The target is a Tim44-like domain-containing protein from Candidatus Viridilinea halotolerans.

Target sequence: MSTLDLLLELGGKLADLTNTLTKRRPSKAEEQQLVQVSSQYKELLNQYVILQNIIQVYNASLGNSDMRAIYNVCTHEFYNRAAEYIRNMANHQVIKMDLKHIQFISLNLTRNTKEVIRFSNVEANIETQAEVYAHEKWILFYSNGAQEPSYAINKYILIWSEGGWKLANSQVFQRIS

Starting minibinder sequence: MDDDDDDEFVVKLSKVINGMTMVVESGPSSENMEKGFEYFDEGLEELIEVLYDKYGDKELAEKLKKILDS

Predicted complex (target, then binder):
């Protein structure tokens, strides 16, 4: 179930509550439901906004080759891969990239799961991970003045690291044009 | 027109729900989604104010305030 599907479900529960209320104070049980549903909604909304913002900051910074800004939102390993990508684009005569449109289409969270101690489990802790898909439309600007549109679905992996979400991977999921 | 009004608590709750609906229906990164975020927060602020000022319900108001500030 995507985060958007969860938001719709929670919104529906609140609407149902409103439709059953009269010109009276809600019962204690109804108050507890309001608090619980509103808290769940706000938490999901906040996570959705945070993750979107990290991806938007990354893409804007990537397009302008702003490595300092990229460093602030990426894991160390992925920062190095972003630097390689920028060098490769420069080697292909791309001097700038503009993100013209982004539409987030799904988000899957594994937050609120206790982290597994790394040395007692050889696998990385994946319970603190977000997977995000987005439709993206870019314009690439070449040194000869040419412009090339690029439209794709991109996949992002974010992990909880050092007290915050960091972008750990970005890849083309499906090229559209 | 009838002078009866809906309970002020229900009116403010409806604003919160409208904000949620705008977010869900608008999709990411749209102007309507941003307005939905604003409606949710504004509705919650107004609901908290009504609870303090008209109903004296500090307990519920503080719980909702914690959500607003989260």
């Amino acid at each position: 179930m995507s985060t958007l599907d969860l938001l719709l479900e929670l919104g529906g529960k609140l609407a149902d509550l409103t439709n059953t209320l009269t010109k009276r104070r809600p019962s204690k049980a109804e108050e507890q439901q309001l608090v619980q549903v509103s808290s769940q909604y706000k938490e999901l909304l906040n996570q959705y906004v945070i993750l979107q913002n990290i991806i938007q900051v990354y893409n804007a910074s990537l397009g302008n080759s702003d490595m300092r800004a990229i460093y602030n939102v990426c894991t160390h390993e992925f920062y190095n891969r972003a630097a390689e990508y920028i060098r490769n684009m420069a080697n292909h005569q791309v001097i700038k990239m503009d993100l013209k449109h982004i539409q987030f289409i799904s988000l899957n969270l594994t937050r609120n799961t206790k982290e597994v101690i790394r040395f007692s489990n050889v696998e990385a802790n994946i319970e603190t991970q977000a997977e995000v898909y987005a439709h993206e439309k870019w314009i690439l600007f070449y040194s000869n003045g040419a412009q090339e549109p690029s439209y794709a679905i991109n996949k992002y992996i974010l992990i909880w690291s050092e007290g915050g979400w960091k972008l750990a991977n970005s890849q083309v999921f499906q090229r559209i044009s | 027109m009838d002078d009866d009004d809906d309970d002020e608590f229900v009116v403010k709750l409806s604003k919160v729900i409208n904000g949620m609906t705008m977010v869900v229906e608008s999709g990411p990164s749209s102007e309507n989604m941003e307005k939905g975020f604003e409606y949710f927060d504004e509705g919650l602020e107004e609901l908290i104010e009504v609870l303090y000022d008209k109903y004296g319900d500090k307990e519920l108001a503080e719980k909702l305030k914690k959500i607003l500030d989260s």

All structures and outcomes here are computed predictions, untested by experiment.

Trial 1 changes the binder's aspartate 7 to serine and leucine 68 to methionine, and is predicted to be harmful. In the first helix, Asp7 rests against target Lys23, whereas Ser7 finds no lasting partner. Position 68 only grazes target Lys42 either way, so losing an acid beside a basic loop is the likelier cost. The starting design remains the reference.

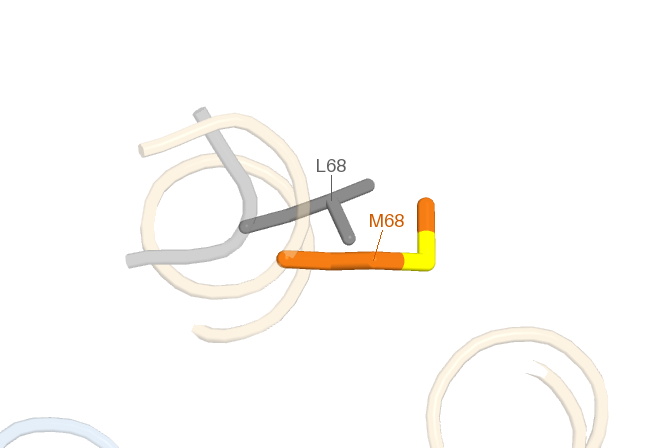
Leucine 68 to methionine, with no target residue near enough to draw; close-ups show old side chains in gray, new ones in orange and target residues in blue. Dashes in these pictures mark polar contacts in a single prediction; some don't hold up in repeat predictions, and the text doesn't count them.

Trial 2, serine 14 to tyrosine with isoleucine 67 to aspartate, comes out far behind in the prediction. Ser14 only brushes target Thr18, but Ile67, in the third helix, lies against target Val35, Ser38, Ser39 and Lys42. The variant has no reliable placement, perhaps because a charge suits that partly nonpolar surface poorly.

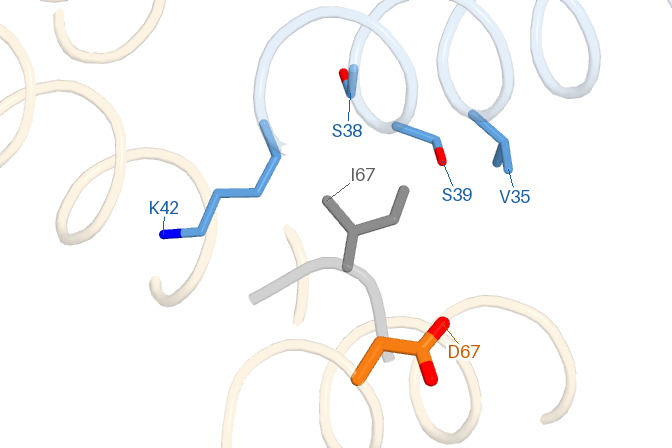
Isoleucine 67 to aspartate, overlaid on the reference pose with target Val35, Ser38, Ser39 and Lys42.

In trial 3, phenylalanine 37 to alanine and aspartate 41 to glutamine are predicted to be harmless but no help. These second-helix positions give up packing on target Leu45 and Val49 and a salt bridge to target Lys42. The binder settles differently, with Ala37 on target Leu6, so the tie says little about the original contacts. Neither replacement is kept.

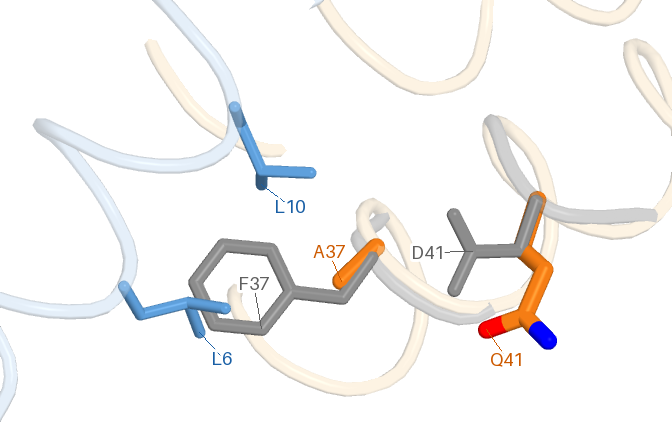
Phenylalanine 37 to alanine and aspartate 41 to glutamine in the variant's pose, with target Leu6 and Leu10.

Trial 4 pairs phenylalanine 37 to tyrosine with leucine 64 to alanine and is computed to be very unfavorable. No dependable pose emerges. Tyrosine adds a hydroxyl where Phe37 meets target Leu45 and Val49, while alanine removes most of the third-helix side chain covering target Val35. Either could be responsible.

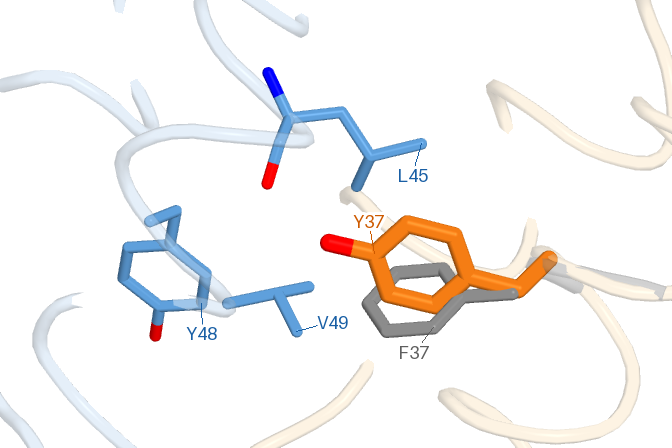
Phenylalanine 37 to tyrosine, overlaid on the reference pose with target Leu45, Tyr48 and Val49.

Lysine 63 to valine and serine 70 to phenylalanine, in trial 5, are predicted to be very harmful. In the reference, Lys63 leans on target Val35 and the backbone of the terminal Ser70 hydrogen-bonds to target Asn46. Shortening one and enlarging the other may disturb the third helix's fit, but the variant's placement is too uncertain to tell.

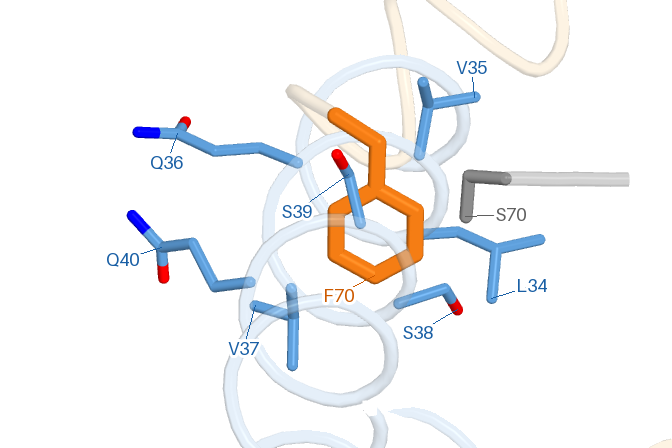
Serine 70 to phenylalanine, overlaid on the reference pose with target Leu34 through Gln40.

Trial 6 takes isoleucine 17 to valine and phenylalanine 40 to tyrosine, and falls far behind in the prediction. Ile17, in the first helix, contacts target Leu14, Ala15 and Thr18; Phe40, in the second, contacts target Tyr41 and Lys42. Removing one carbon and adding one hydroxyl leaves no credible pose, suggesting that at least one site needs a close fit.

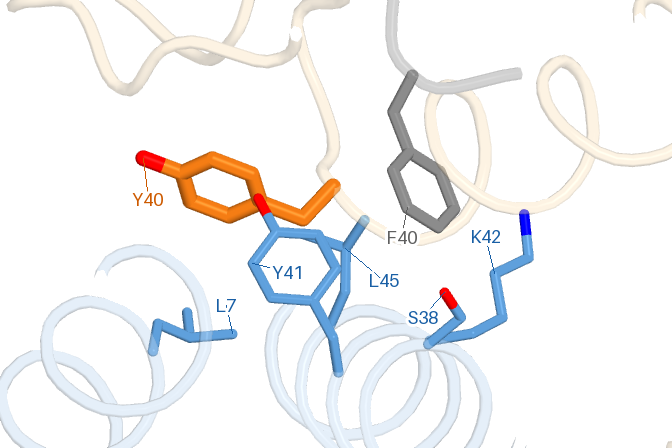
Phenylalanine 40 to tyrosine, overlaid on the reference pose with target Ser38, Tyr41, Lys42 and Leu45.

Trial 7, serine 14 to arginine and isoleucine 67 to valine, comes out ahead in the prediction. Arg14 has no stable partner, and the smaller Val67 retains target Ser38 and Ser39. The binder shifts: its Lys54 and Tyr55 gain hydrogen bonds to the backbone of the target loop spanning Leu21 to Arg24, while its Asp57 loses a salt bridge to target Arg25. The gain may lie in this repositioning. The variant becomes the reference.

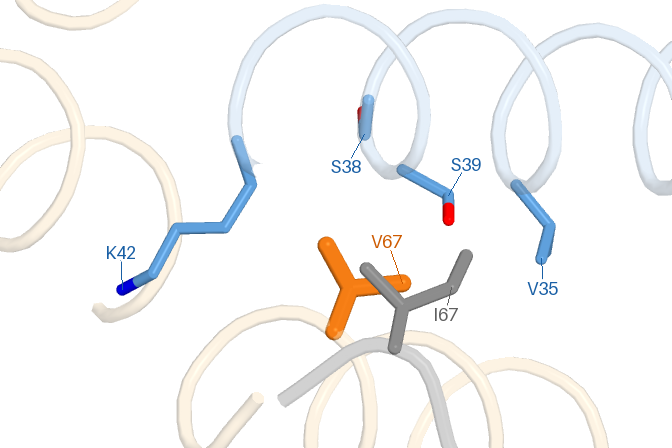
Isoleucine 67 to valine, with target Val35, Ser38, Ser39 and Lys42.

In trial 8, glutamate 25 to phenylalanine with leucine 64 to tyrosine is computed to be strongly unfavorable. The binder cannot be placed with confidence. Glu25 has no regular target contact, whereas Leu64 now sits against target Leu34 and Val35, where a large ring with a polar tip may not fit.

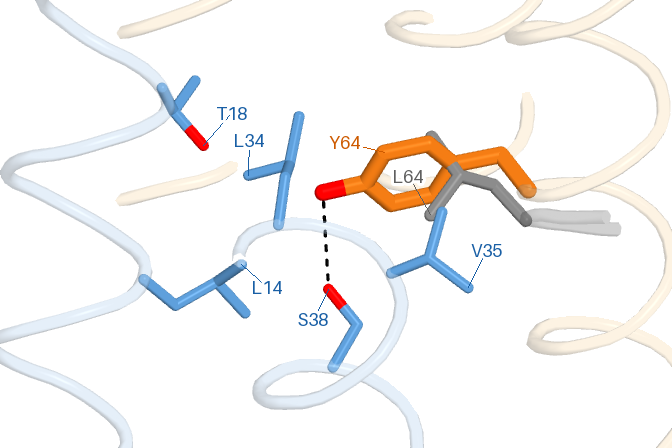
Leucine 64 to tyrosine, with target Leu14, Thr18, Leu34, Val35 and Ser38.

Trial 9 changes valine 24 to isoleucine and serine 30 to aspartate, and is predicted to be harmful. Ile24, in the first helix, adds target Leu4 to existing contacts with Leu7 and Leu8, while Asp30 loses serine's light touch on target Gln52 and Phe104. The binder moves, and the loop hydrogen bonds from its Lys54 and Tyr55 disappear, possibly outweighing the extra nonpolar packing.

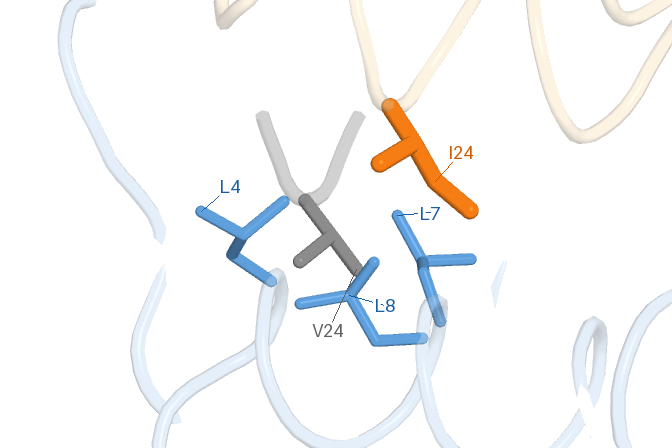
Valine 24 to isoleucine, with target Leu4, Leu7 and Leu8.

Leucine 51 to arginine and leucine 64 to alanine put trial 10 far behind in the prediction. Leu51 only skims target Leu21, while alanine would leave target Leu34 and Val35 less covered. Again no trustworthy pose forms. Every variant lacking Leu64 has fared this way, which implicates that position, although each carries another replacement.

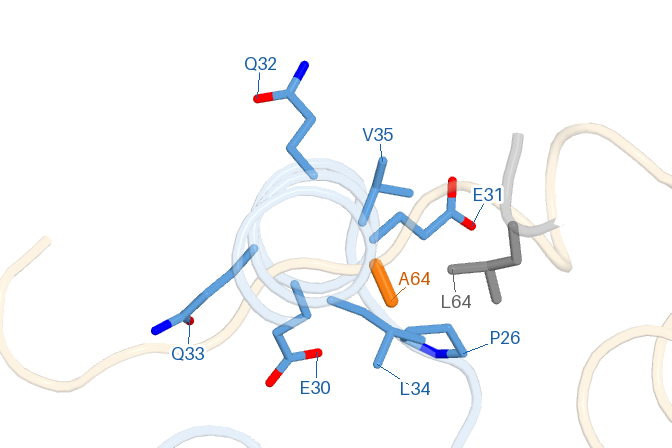
Leucine 64 to alanine, overlaid on the reference pose with target Glu31, Leu34 and Val35.

Trial 11, phenylalanine 37 to lysine and leucine 60 to tyrosine, is predicted to be helpful. Position 37 trades packing on target Leu45 for a hydrogen bond to target Asn46. In the third helix, Tyr60 keeps target Glu31 and also reaches Gln32, and elsewhere binder Ser30 gains a hydrogen bond to target Gln56. Both new side chains plausibly suit these polar neighbors, and both join the reference.

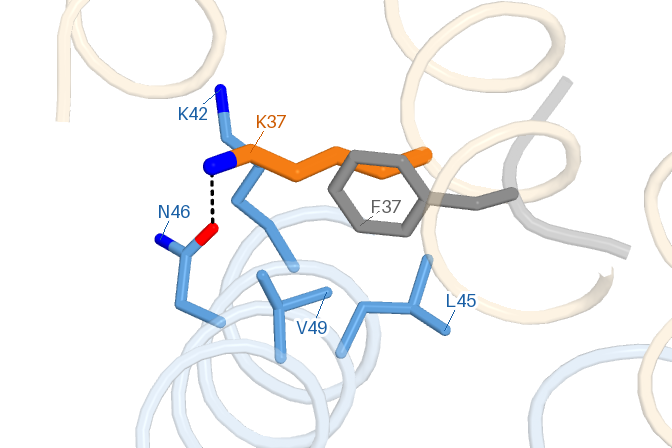
Phenylalanine 37 to lysine, with target Lys42, Leu45, Asn46 and Val49.

Trial 12 combines serine 29 to arginine with aspartate 41 to leucine and is computed to be highly unfavorable. Its pose is unresolved. Arginine brings bulk to a binder loop close to target Gln52 and Phe104, and leucine cannot keep Asp41's salt bridge to target Lys42. Trial 3 loses that bridge without penalty, though in another pose, so the cause stays open.

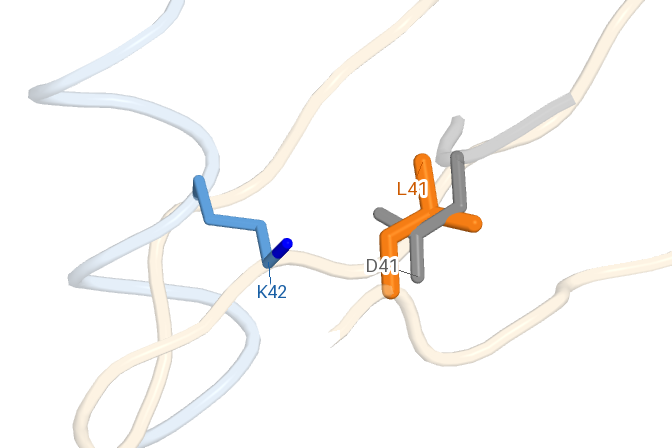
Aspartate 41 to leucine, overlaid on the reference pose with target Lys42.

With arginine 14 to glutamate and phenylalanine 40 to valine, trial 13 comes out behind in the prediction. Arg14 is only marginally in contact with target Asn19, but Phe40 spans target Ser38, Tyr41, Lys42 and Leu45. Neither new residue holds a contact, and binder Leu64 leaves target Leu34. Valine is probably too short to stand in for the ring.

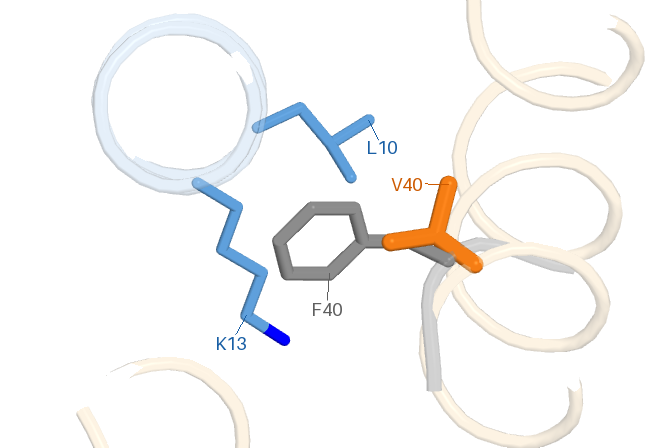
Phenylalanine 40 to valine in the variant's pose, with target Leu10 and Lys13.

Trial 14 changes phenylalanine 9 to tyrosine and tyrosine 55 to arginine, and is computed to be strongly favorable. Position 9 moves from target Thr22 to Pro26. Arg55 gives up tyrosine's broad contact with that loop but still hydrogen-bonds to the backbone of target Arg24. As the pose shifts, binder Asp6, Leu13 and Ile17 gain target Arg24, Leu34 and Leu17, respectively. A better-seated first helix may explain the gain, and the pair is carried into the reference.

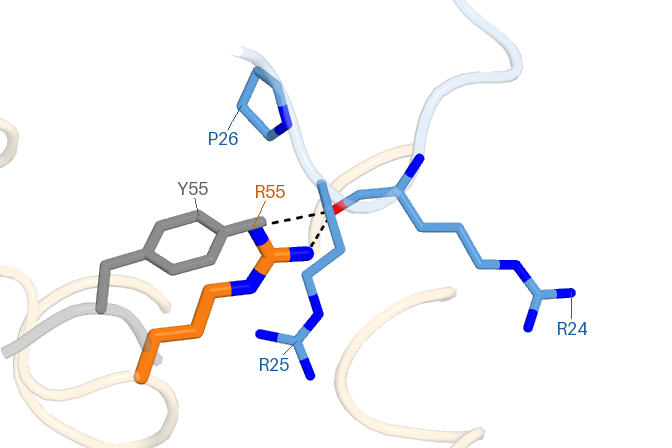
Tyrosine 55 to arginine in the variant's pose, with target Arg24, Arg25 and Pro26.

In trial 15, proline 28 to phenylalanine and serine 70 to alanine are predicted to be very harmful. Pro28, in the loop after the first helix, fits against target Tyr48 and Leu107 and bonds through its backbone to target Gln52. Phe28 keeps Tyr48 and reaches target Leu7, Leu44 and Leu45 instead, while binder Val23 loses Leu45 and Tyr48, as though displaced. Ala70 also lacks serine's backbone hydrogen bond to target Lys42.

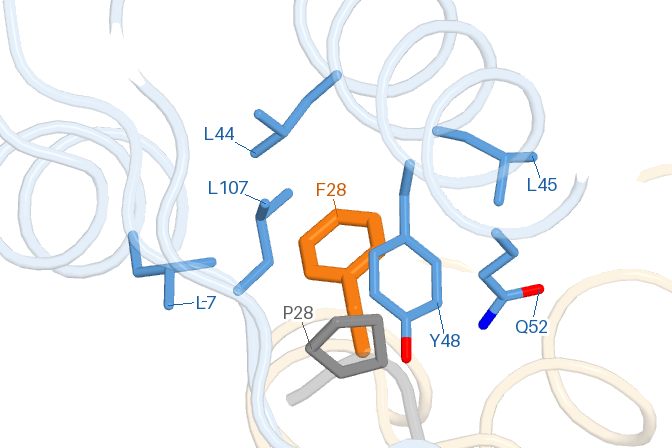
Proline 28 to phenylalanine, with target Leu7, Leu44, Leu45, Tyr48, Gln52 and Leu107.

Trial 16, arginine 14 to lysine with arginine 55 to methionine, lands far behind in the prediction. Lys14 touches target Leu21 just as arginine does. Met55 contacts target Arg25, but its side chain cannot donate the hydrogen bond to the Arg24 backbone that both tyrosine and arginine can supply. That loss may loosen the wider interface, since binder Val23, Val24 and Pro28 also lose contacts.

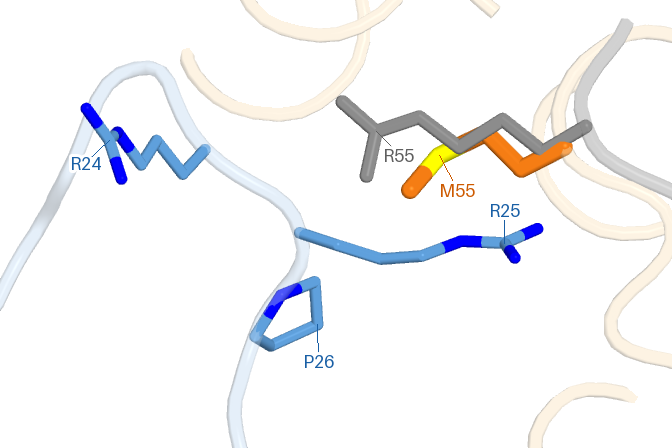
Arginine 55 to methionine, with target Arg24, Arg25 and Pro26.

Aspartate 7 to lysine and valine 67 to methionine, in trial 17, are computed to be very unfavorable. No convincing pose remains. Lysine would turn Asp7's salt bridge with target Arg24 into repulsion, and methionine may be too long for Val67's place against target Ser38 and Ser39.

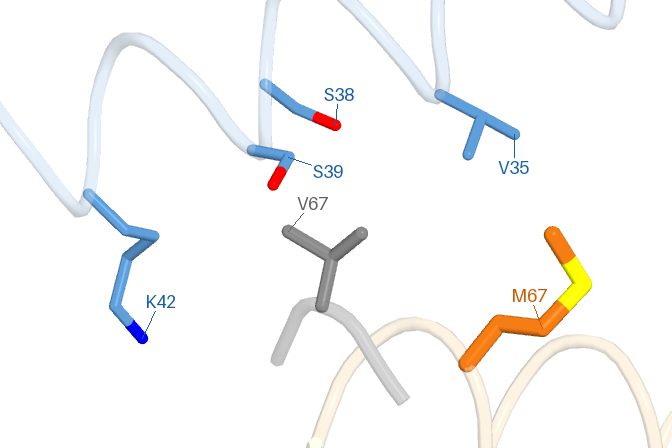
Valine 67 to methionine, overlaid on the reference pose with target Val35, Ser38, Ser39 and Lys42.

The best design is that of trial 14, far ahead of the start in the prediction and with a confidently modelled interface. It carries Tyr9, Arg14, Lys37, Arg55, Tyr60 and Val67.

Final sequence: MDDDDDDEYVVKLRKVINGMTMVVESGPSSENMEKGKEYFDEGLEELIEVLYDKRGDKEYAEKLKKVLDS

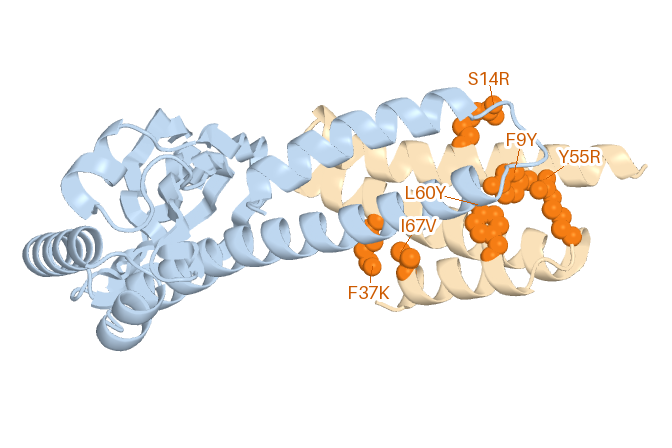
The final complex, with the target in pale blue, the binder in pale orange and side chains that differ from the start as orange spheres.

Because replacements come in pairs, single-position preferences are inferences. The predictions favor a nonpolar first-helix face, with binder Leu13, Ile17, Met20, Val23 and Val24 covering the target's helical surface around Leu14, Leu17, Leu34, Tyr41 and Leu45. Alongside it they favor phenylalanine at binder position 40 against target Tyr41 and Lys42, leucine at 64 against target Leu34 and Val35, and a compact branched residue at 67 against target Ser38 and Ser39.

The target's basic loop appears to want acids at binder positions 6 and 7, a ring at 9 against its Pro26, and a hydrogen-bond donor at 55 for its Arg24 backbone. At the other end, binder Pro28, Ser29 and Ser30 fit against the target strand around Phe104, and Lys37 and Tyr60 are accommodated. The predictions disfavor variants that remove the acid at 7, enlarge 28 or 29, alter 40, 64 or 70, drop the donor at 55, or put a charged or long side chain at 67.